# Reading side-chain replacements in a minibinder against a plant kinase

A hydrophobic helix bordered by polar groups poses a chemical problem: a binder must cover the greasy side chains without stranding hydrogen-bonding groups away from water. Here that surface belongs to a serine/threonine protein kinase from lamiid plants, possibly a single domain of it, and the binder is a 72-residue, three-helix miniprotein. All structures and effects described come from prediction rather than measurement, and real binding may differ.

Target sequence: MKEIVTYFLLFLLQTSSSTDTIGPNQYLKDGDILVSSGKAFALGFFSPGKSSNRYVGIWYNKVAEQTVVWVANRDNPINGTSGVLAIDPAGNLVLSDGSHNLSVWSTNLTSMILKKSSSAQLMDSGNFALFQDQSKSVITWQSLIILLILYYPT

Starting binder: MTEEEKRALFEFLARIVREILGDVGDPQDASPEIKQEIYEILVEEAEKHGFDDVDEFMRLFREFLLEERRKQ

Co-folded model of the target and the binder:
């Protein structure tokens, strides 16, 4: 009885909410998105304008026109839809071009501060934060997009 | 907090954050340590002003910054 109610509640949570976190052994591929818990922001793959270049970015989820406020692989676009964002064994966020087996962007932190069960979460502030573990008590890297608003008028 | 008190706080915070970033240039190039320093200031100011959730405080700060941008 308890197990059935628990599965039903977990099912309802999954159908009513979007994933905001990449955990260990998880990945985000082209076509997937993260959505912050209050649905203010989304993170995923996009192409600017008519370009075929693919980037991982953060945009306002509540706006019909995609307004990107942060880009991970700004200098290293991916051609095609083979991109994968995941946490590597060292605990870094890594954006890989699967067709070339290349890392095109990474948090590039030393292994001394990154441990085992790192996770990355997109928050309603638009901050995308990498946590040392799933307790989310220690941030090891963050986008902190609020800084970009200070420096980029558009 | 009143709207005027929030405005004064966020103007102050914007100034502090710009000073900490200093000669970094592009904020994306700020080291994890600089970003953590700024984040900890935001946490401290949120707690000082009665916010239980720094994420909500940062959301309000973002809204302030966007509104200030529109005035330009």
């Amino acid at each position: 009885m308890k197990e059935i109610v628990t599965y039903f509640l977990l099912f309802l949570l999954q159908t009513s909410s979007s994933t905001d976190t990449i955990g260990p052994n998880q990945y985000l591929k082209d076509g997937d998105i993260l959505v912050s818990s209050g649905k203010a922001f989304a993170l995923g793959f996009f192409s600017p304008g008519k370009s075929s270049n693919r980037y991982v970015g953060i945009w306002y989820n509540k706006v019909a026109e995609q307004t990107v406020v942060w880009v991970a692989n700004r200098d290293n676009p991916i051609n095609g839809t083979s991109g994968v964002l995941a946490i590597d064994p060292a605990g870094n966020l890594v954006l890989s071009d699967g067709s070339h087996n290349l890392s095109v962007w990474s948090t590039n932190l030393t292994s001394m501060i990154l441990k085992k069960s790192s996770s990355a979460q997109l928050m309603d502030s638009g901050n995308f934060a990498l946590f040392q573990d799933q307790s989310k008590s220690v941030i090891t890297w963050q986008s902190l997009i609020i800084l970009l608003i200070l420096y980029y008028p558009t | 907090m009143t709207e005027e008190e929030k405005r004064a706080l966020f103007e102050f915070l914007a100034r502090i954050v710009r000073e900490i970033l200093g000669d970094v240039g592009d904020p994306q190039d700020a080291s994890p340590e600089i970003k953590q320093e700024i984040y900890e200031i935001l946490v401290e100011e949120a707690e000082k002003h009665g916010f239980d959730d720094v994420d909500e405080f940062m959301r309000l700060f973002r809204e302030f910054l966007l509104e200030e941008r529109r005035k330009q």

Each mutant is compared with the parent sequence, the best design so far. Replacements are always in the binder, and the residues they contact belong to the target.

## Valine 17 to aspartate, aspartate 55 to leucine

Val17, in the first helix, packs against the target's Leu150. Asp55, in the third, touches Met123 and hydrogen-bonds to Asp124 and Ser125. The mutant is computed to be strongly unfavorable, with no reliable placement on the target. Either burying a charge or removing hydrogen bonds could be responsible.

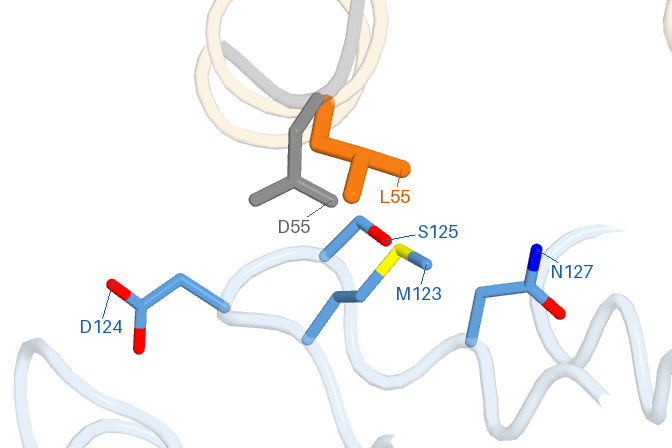
Aspartate 55 to leucine, overlaid on the parent pose near target Met123, Asp124 and Ser125, with the old side chain gray, the new one orange and target residues blue. Each close-up shows one of several predicted models, with close polar atoms joined by dashes; the discussion ignores those that don't recur across predictions.

## Isoleucine 38 to arginine

Ile38, in the second helix, rests on the target's Leu144 and Leu147. This replacement is computed to be unfavorable, and the pose becomes uncertain. The leucines probably offer nothing to compensate a buried charge.

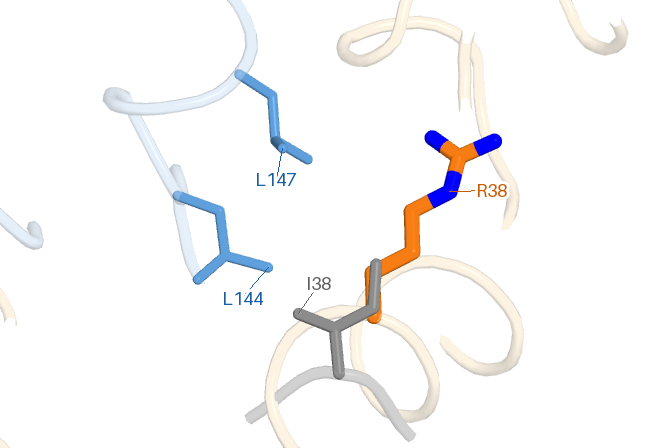
Isoleucine 38 to arginine, beside target Leu144 and Leu147.

## Proline 27 to tryptophan, leucine 65 to methionine

The loop residue Pro27 contacts target Leu147, Leu148 and Tyr151, while Leu65, in the third helix, covers Ile146, Ile149 and Leu150. Together the replacements are computed to be very unfavorable. No dependable pose emerges; tryptophan may crowd the loop, though methionine could contribute.

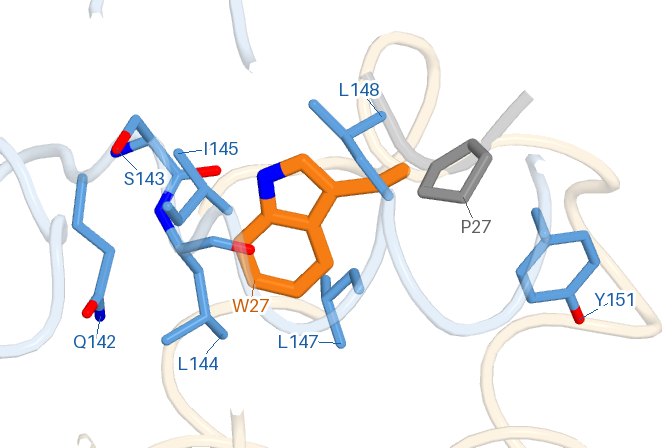
Proline 27 to tryptophan, overlaid on the parent pose near target Leu147, Leu148 and Tyr151.

## Leucine 66 to isoleucine

Leu66, in the third helix, leans on the target's Ile149. The change is computed to be neutral, and the parent stays. Isoleucine only grazes Ile149, suggesting that this contact matters little.

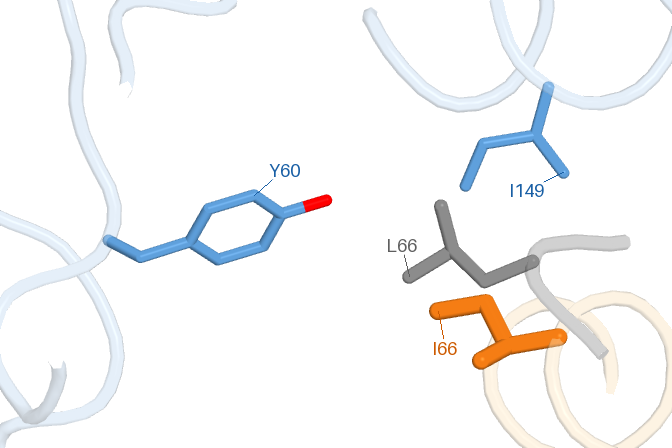
Leucine 66 to isoleucine, near target Tyr60 and Ile149.

## Leucine 21 to methionine

Leu21, in the first helix, meets target Leu147 and Tyr151. Methionine is computed to make essentially no difference and is not kept. It holds the same partners, as suits a similarly sized hydrophobe, although hydrogen bonds elsewhere lapse.

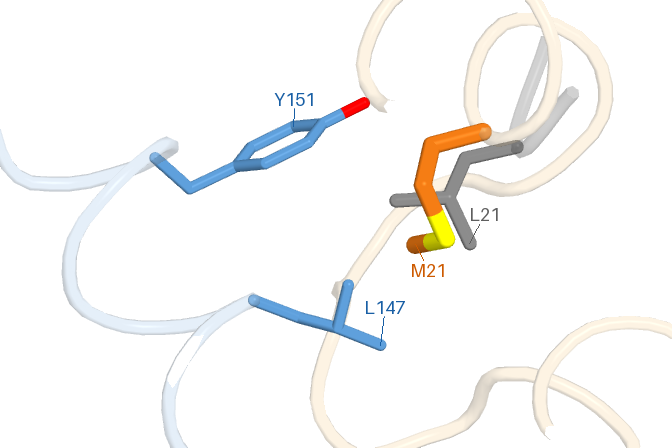
Leucine 21 to methionine, beside target Leu147 and Tyr151.

## Alanine 14 to methionine, aspartate 26 to tyrosine, arginine 69 to leucine

Ala14, in the first helix, brushes target Leu150, and the loop's Asp26 hydrogen-bonds to Tyr152. Arg69, in the third helix, bonds to the backbone of Ile149, Tyr152 and Pro153. The combination is computed to be unfavorable, leaving the binder's placement unclear. Leucine cannot supply arginine's hydrogen bonds, which is one possible cause.

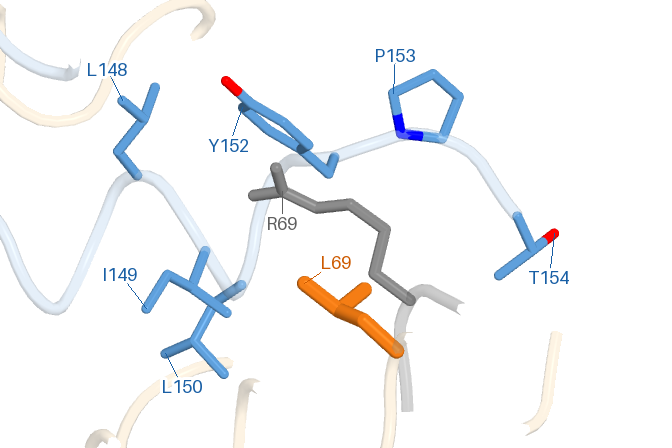
Arginine 69 to leucine, near target Ile149, Tyr152 and Pro153.

## Aspartate 26 to valine, isoleucine 38 to leucine, arginine 69 to threonine

Asp26 and Arg69 hydrogen-bond around the end of the target helix, and Ile38 lies against Leu144 and Leu147. This mutant is computed to be unfavorable and yields no trustworthy pose. Losing Asp26 and Arg69 is common to both triple mutants so far, but neither loss is tested alone.

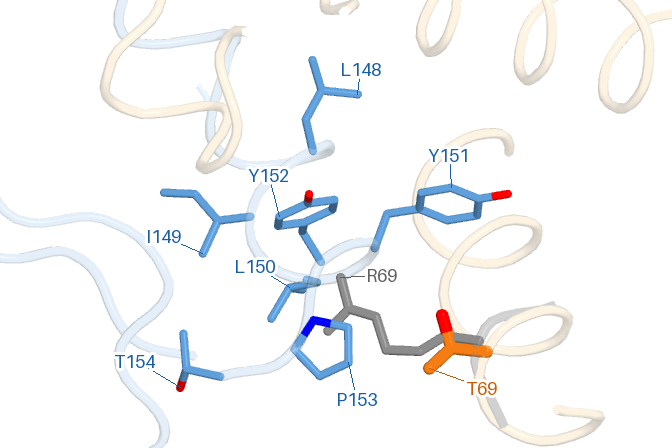
Arginine 69 to threonine, near target Ile149, Tyr152 and Pro153.

## Glutamine 36 to asparagine, arginine 59 to methionine

Gln36, in the second helix, hydrogen-bonds to target Gln142. Arg59, in the third, scarcely reaches Asp124 and Ser125. The pair is computed to be favorable and becomes the parent sequence. The shorter Asn36 loses its hydrogen bond, while Met59 settles against Asp124 and Ser125. That packing may explain the gain, though the replacements are not separated.

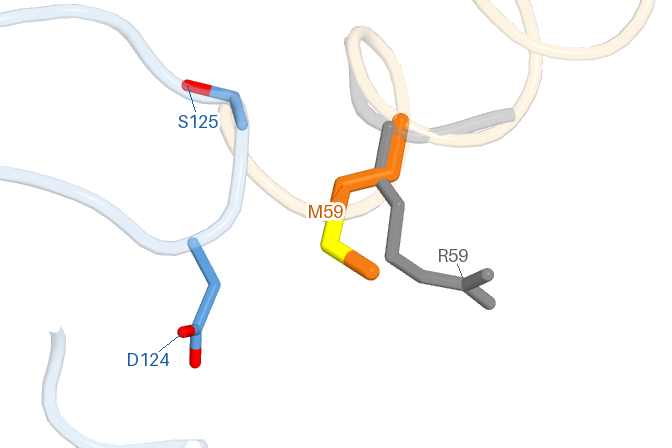
Arginine 59 to methionine, beside target Asp124 and Ser125.

## Leucine 65 to lysine

Leu65 sits against the target's Ile146, Ile149 and Leu150. Lysine is computed to be favorable and is carried forward. It keeps the Ile149 contact and hydrogen-bonds to the backbone of Tyr152 and Thr154, while the binder's Phe10 and Ala14 now pack against Leu150. Lysine probably suits this boundary because its carbon chain covers hydrophobic surface while its amine reaches carbonyls beyond the helix.

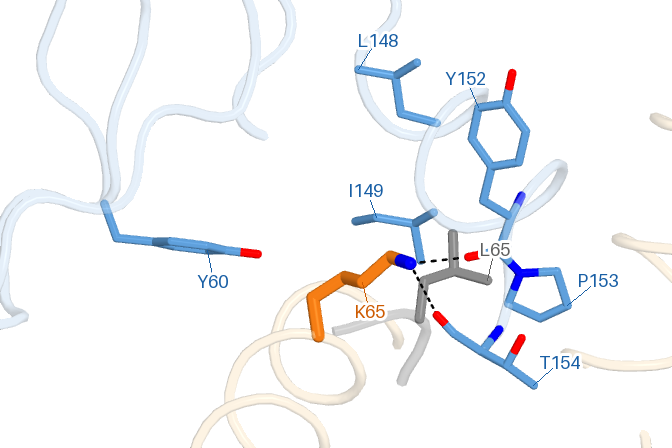
Leucine 65 to lysine, with the old binder overlaid on the new pose, near target Ile149, Tyr152 and Thr154.

## Proline 27 to phenylalanine, methionine 59 to valine

Pro27 now contacts target Leu148, Tyr151 and Tyr152, and Met59 contacts Asp124 and Ser125. These replacements are computed to be unfavorable. Phe27 gains Ile145 and Leu147 but loses Tyr152, and Val59 loses Ser125. As with tryptophan, an aromatic ring may be a poor substitute for proline's loop-stiffening shape, though valine could share the blame.

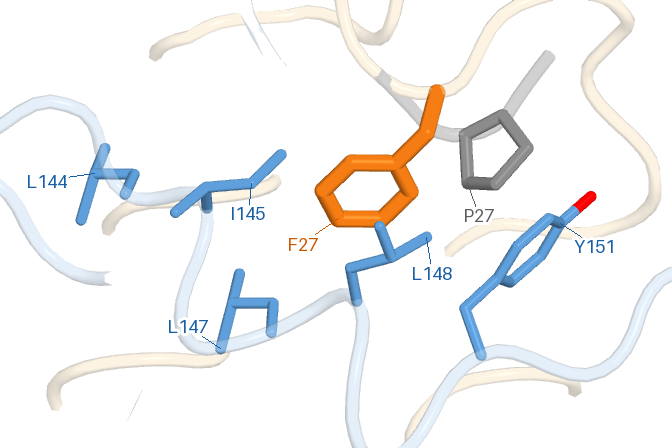
Proline 27 to phenylalanine, with the old binder overlaid on the new pose, near target Ile145, Leu147, Leu148 and Tyr151.

## Leucine 66 to proline

In the current parent, Leu66 has no consistent target partner. Proline is computed to be severely unfavorable, and the complex can no longer be modelled with confidence. Since isoleucine was tolerated, the likely cause is proline disrupting the helix next to the binder's Lys65.

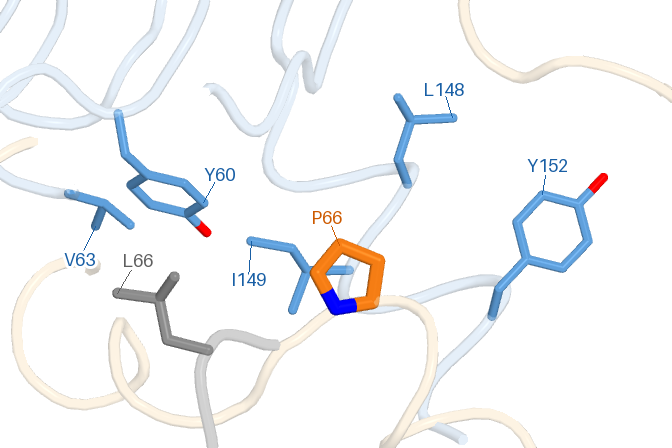
Leucine 66 to proline, overlaid on the parent pose near target Tyr60, Ile149 and Tyr152.

## Proline 32 to glutamine, asparagine 36 to glutamine, phenylalanine 61 to valine

All three make only glancing contacts: Pro32, in the second helix, with target Leu109 and Thr140, Asn36 with Gln142, and Phe61, in the third helix, with Ile146 and Ile149. The mutant is computed to be strongly favorable and becomes the parent sequence.

Gln32 packs against Trp141 and hydrogen-bonds to the Gln142 backbone, the restored Gln36 regains its bond to Gln142, and Val61 fits against Ile146. Glutamine's reach and amide plausibly suit this target strand, but the three replacements share the credit.

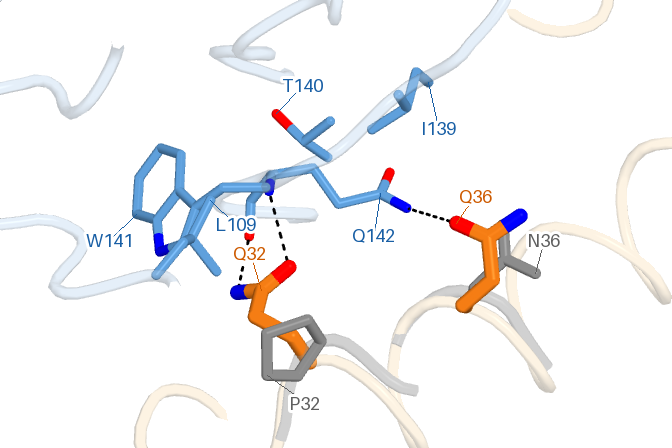
Proline 32 to glutamine and asparagine 36 to glutamine, near target Thr140, Trp141 and Gln142.

## Leucine 13 to methionine, leucine 21 to phenylalanine, tyrosine 39 to leucine

In the first helix, Leu13 touches target Leu150 and Leu21 touches Tyr151. Tyr39, in the second, spans Ile139, Gln142 and Leu144. The set is computed to be highly unfavorable. Met13 and Phe21 retain their partners, with Phe21 adding Leu147, but Leu39 loses Ile139 and merely skims the others. Removing tyrosine's broad ring is a plausible cause.

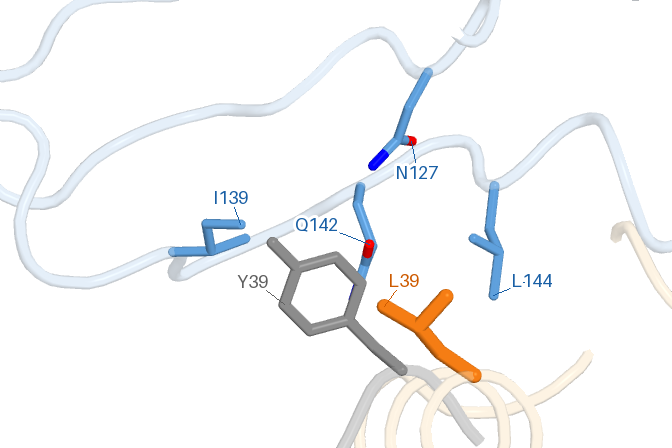
Tyrosine 39 to leucine, near target Ile139, Gln142 and Leu144.

## Valine 17 to leucine, glutamine 32 to valine

Val17 nestles among target Leu147, Leu150 and Tyr151, while Gln32 engages Trp141 and the Gln142 backbone. The computed effect is sharply unfavorable. Leu17 loses Tyr151, and Val32 gives up both the hydrogen bond and close packing. Position 32 may need a long polar side chain, or position 17 a compact hydrophobic one.

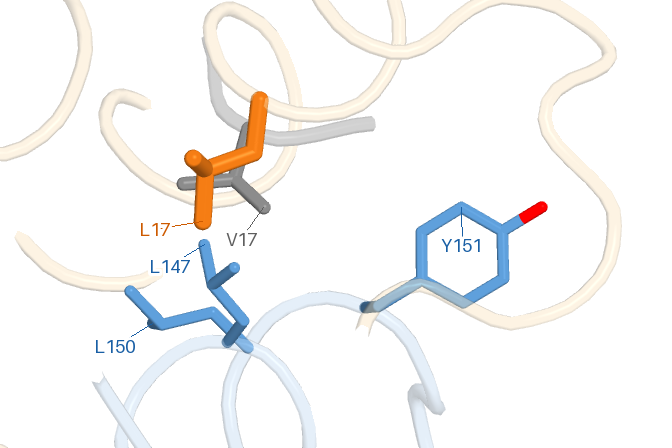
Valine 17 to leucine, beside target Leu147, Leu150 and Tyr151.

## Arginine 18 to aspartate, leucine 42 to phenylalanine, methionine 59 to isoleucine

Arg18, in the first helix, lies along target Tyr151 and Pro153. Leu42, in the second, grazes Leu144 and Ile146, and Met59 touches Asp124. This mutant is computed to be unfavorable. Phe42 reaches Leu150 and Ile59 adds Ser125, but Asp18 hardly meets Tyr151, and the binder's Phe10 and Leu13 leave Leu150. The first helix may be loosening its hold.

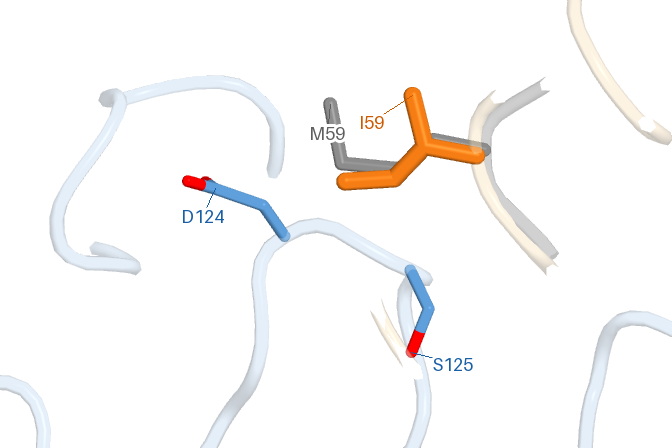
Methionine 59 to isoleucine, beside target Asp124 and Ser125.

## Aspartate 26 to alanine, leucine 42 to threonine

Asp26 now forms a salt bridge with the target's Arg74, and Leu42 lightly touches Leu144 and Ile146. The pair is computed to be unfavorable. Ala26 loses the bridge, Thr42 contacts Leu147, and the binder's Phe10 and Leu13 again leave Leu150. The missing charge may matter, as may a role for Leu42 in supporting the helical bundle.

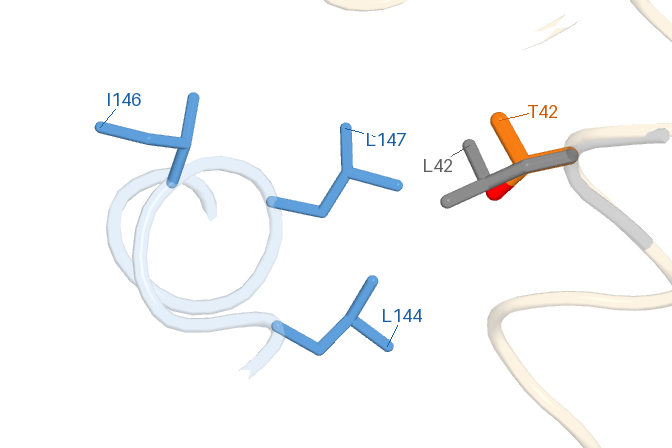
Leucine 42 to threonine, near target Leu144, Ile146 and Leu147.

## Valine 24 to tyrosine, aspartate 29 to tryptophan

Both lie in the loop, where Val24 brushes target Tyr151 and Asp29 forms a salt bridge with Arg74. The replacements are computed to be unfavorable. The Tyr24 backbone hydrogen-bonds to Tyr151, and Trp29 packs against Arg74, which perhaps fails to repay the lost charge pairing.

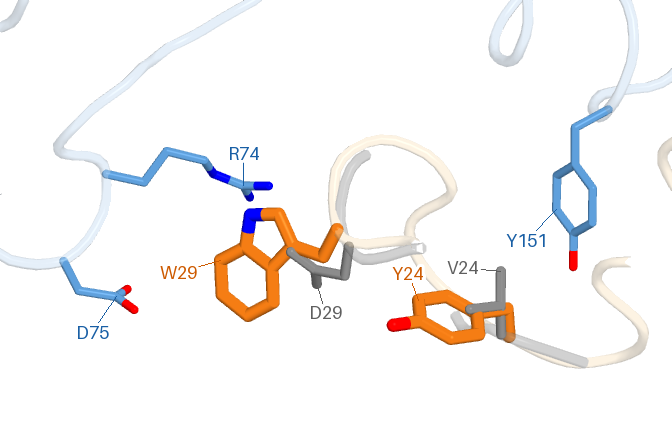
Aspartate 29 to tryptophan and valine 24 to tyrosine, near target Arg74, Asp75 and Tyr151.

## What this target wants from a binder

The best design carries proline 32 to glutamine, arginine 59 to methionine, phenylalanine 61 to valine and leucine 65 to lysine. It is computed to be far more favorable than the start, with a confidently predicted interface.

Final binder: MTEEEKRALFEFLARIVREILGDVGDPQDASQEIKQEIYEILVEEAEKHGFDDVDEFMMLVREFKLEERRKQ

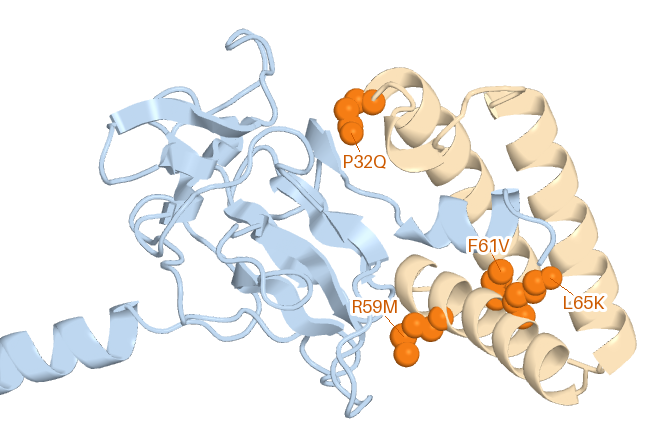
The final complex, with the target pale blue, the binder pale orange and side chains that differ from the start as orange spheres.

The predictions favor hydrophobic cover for the target's helix and adjoining Leu144, supplied by the binder's Phe10, Leu13, Val17, Leu21, Pro27, Ile38 and Val61. At the borders they favor matched polar groups: binder Lys65 at the backbone beyond the helix, Gln32 and Gln36 at Gln142, Asp26 and Asp29 at Arg74, and Asp55 at Ser125. The binder's Tyr39 adds a broad ring over target Ile139, and Met59 packs against Asp124.

The clearest things to avoid are arginine at binder position 38 and proline at helical position 66, each unfavorable alone. With less certainty, because they come from combined replacements, the predictions also discourage aromatic rings at 27, a smaller side chain at 39, and loss of the loop's aspartates.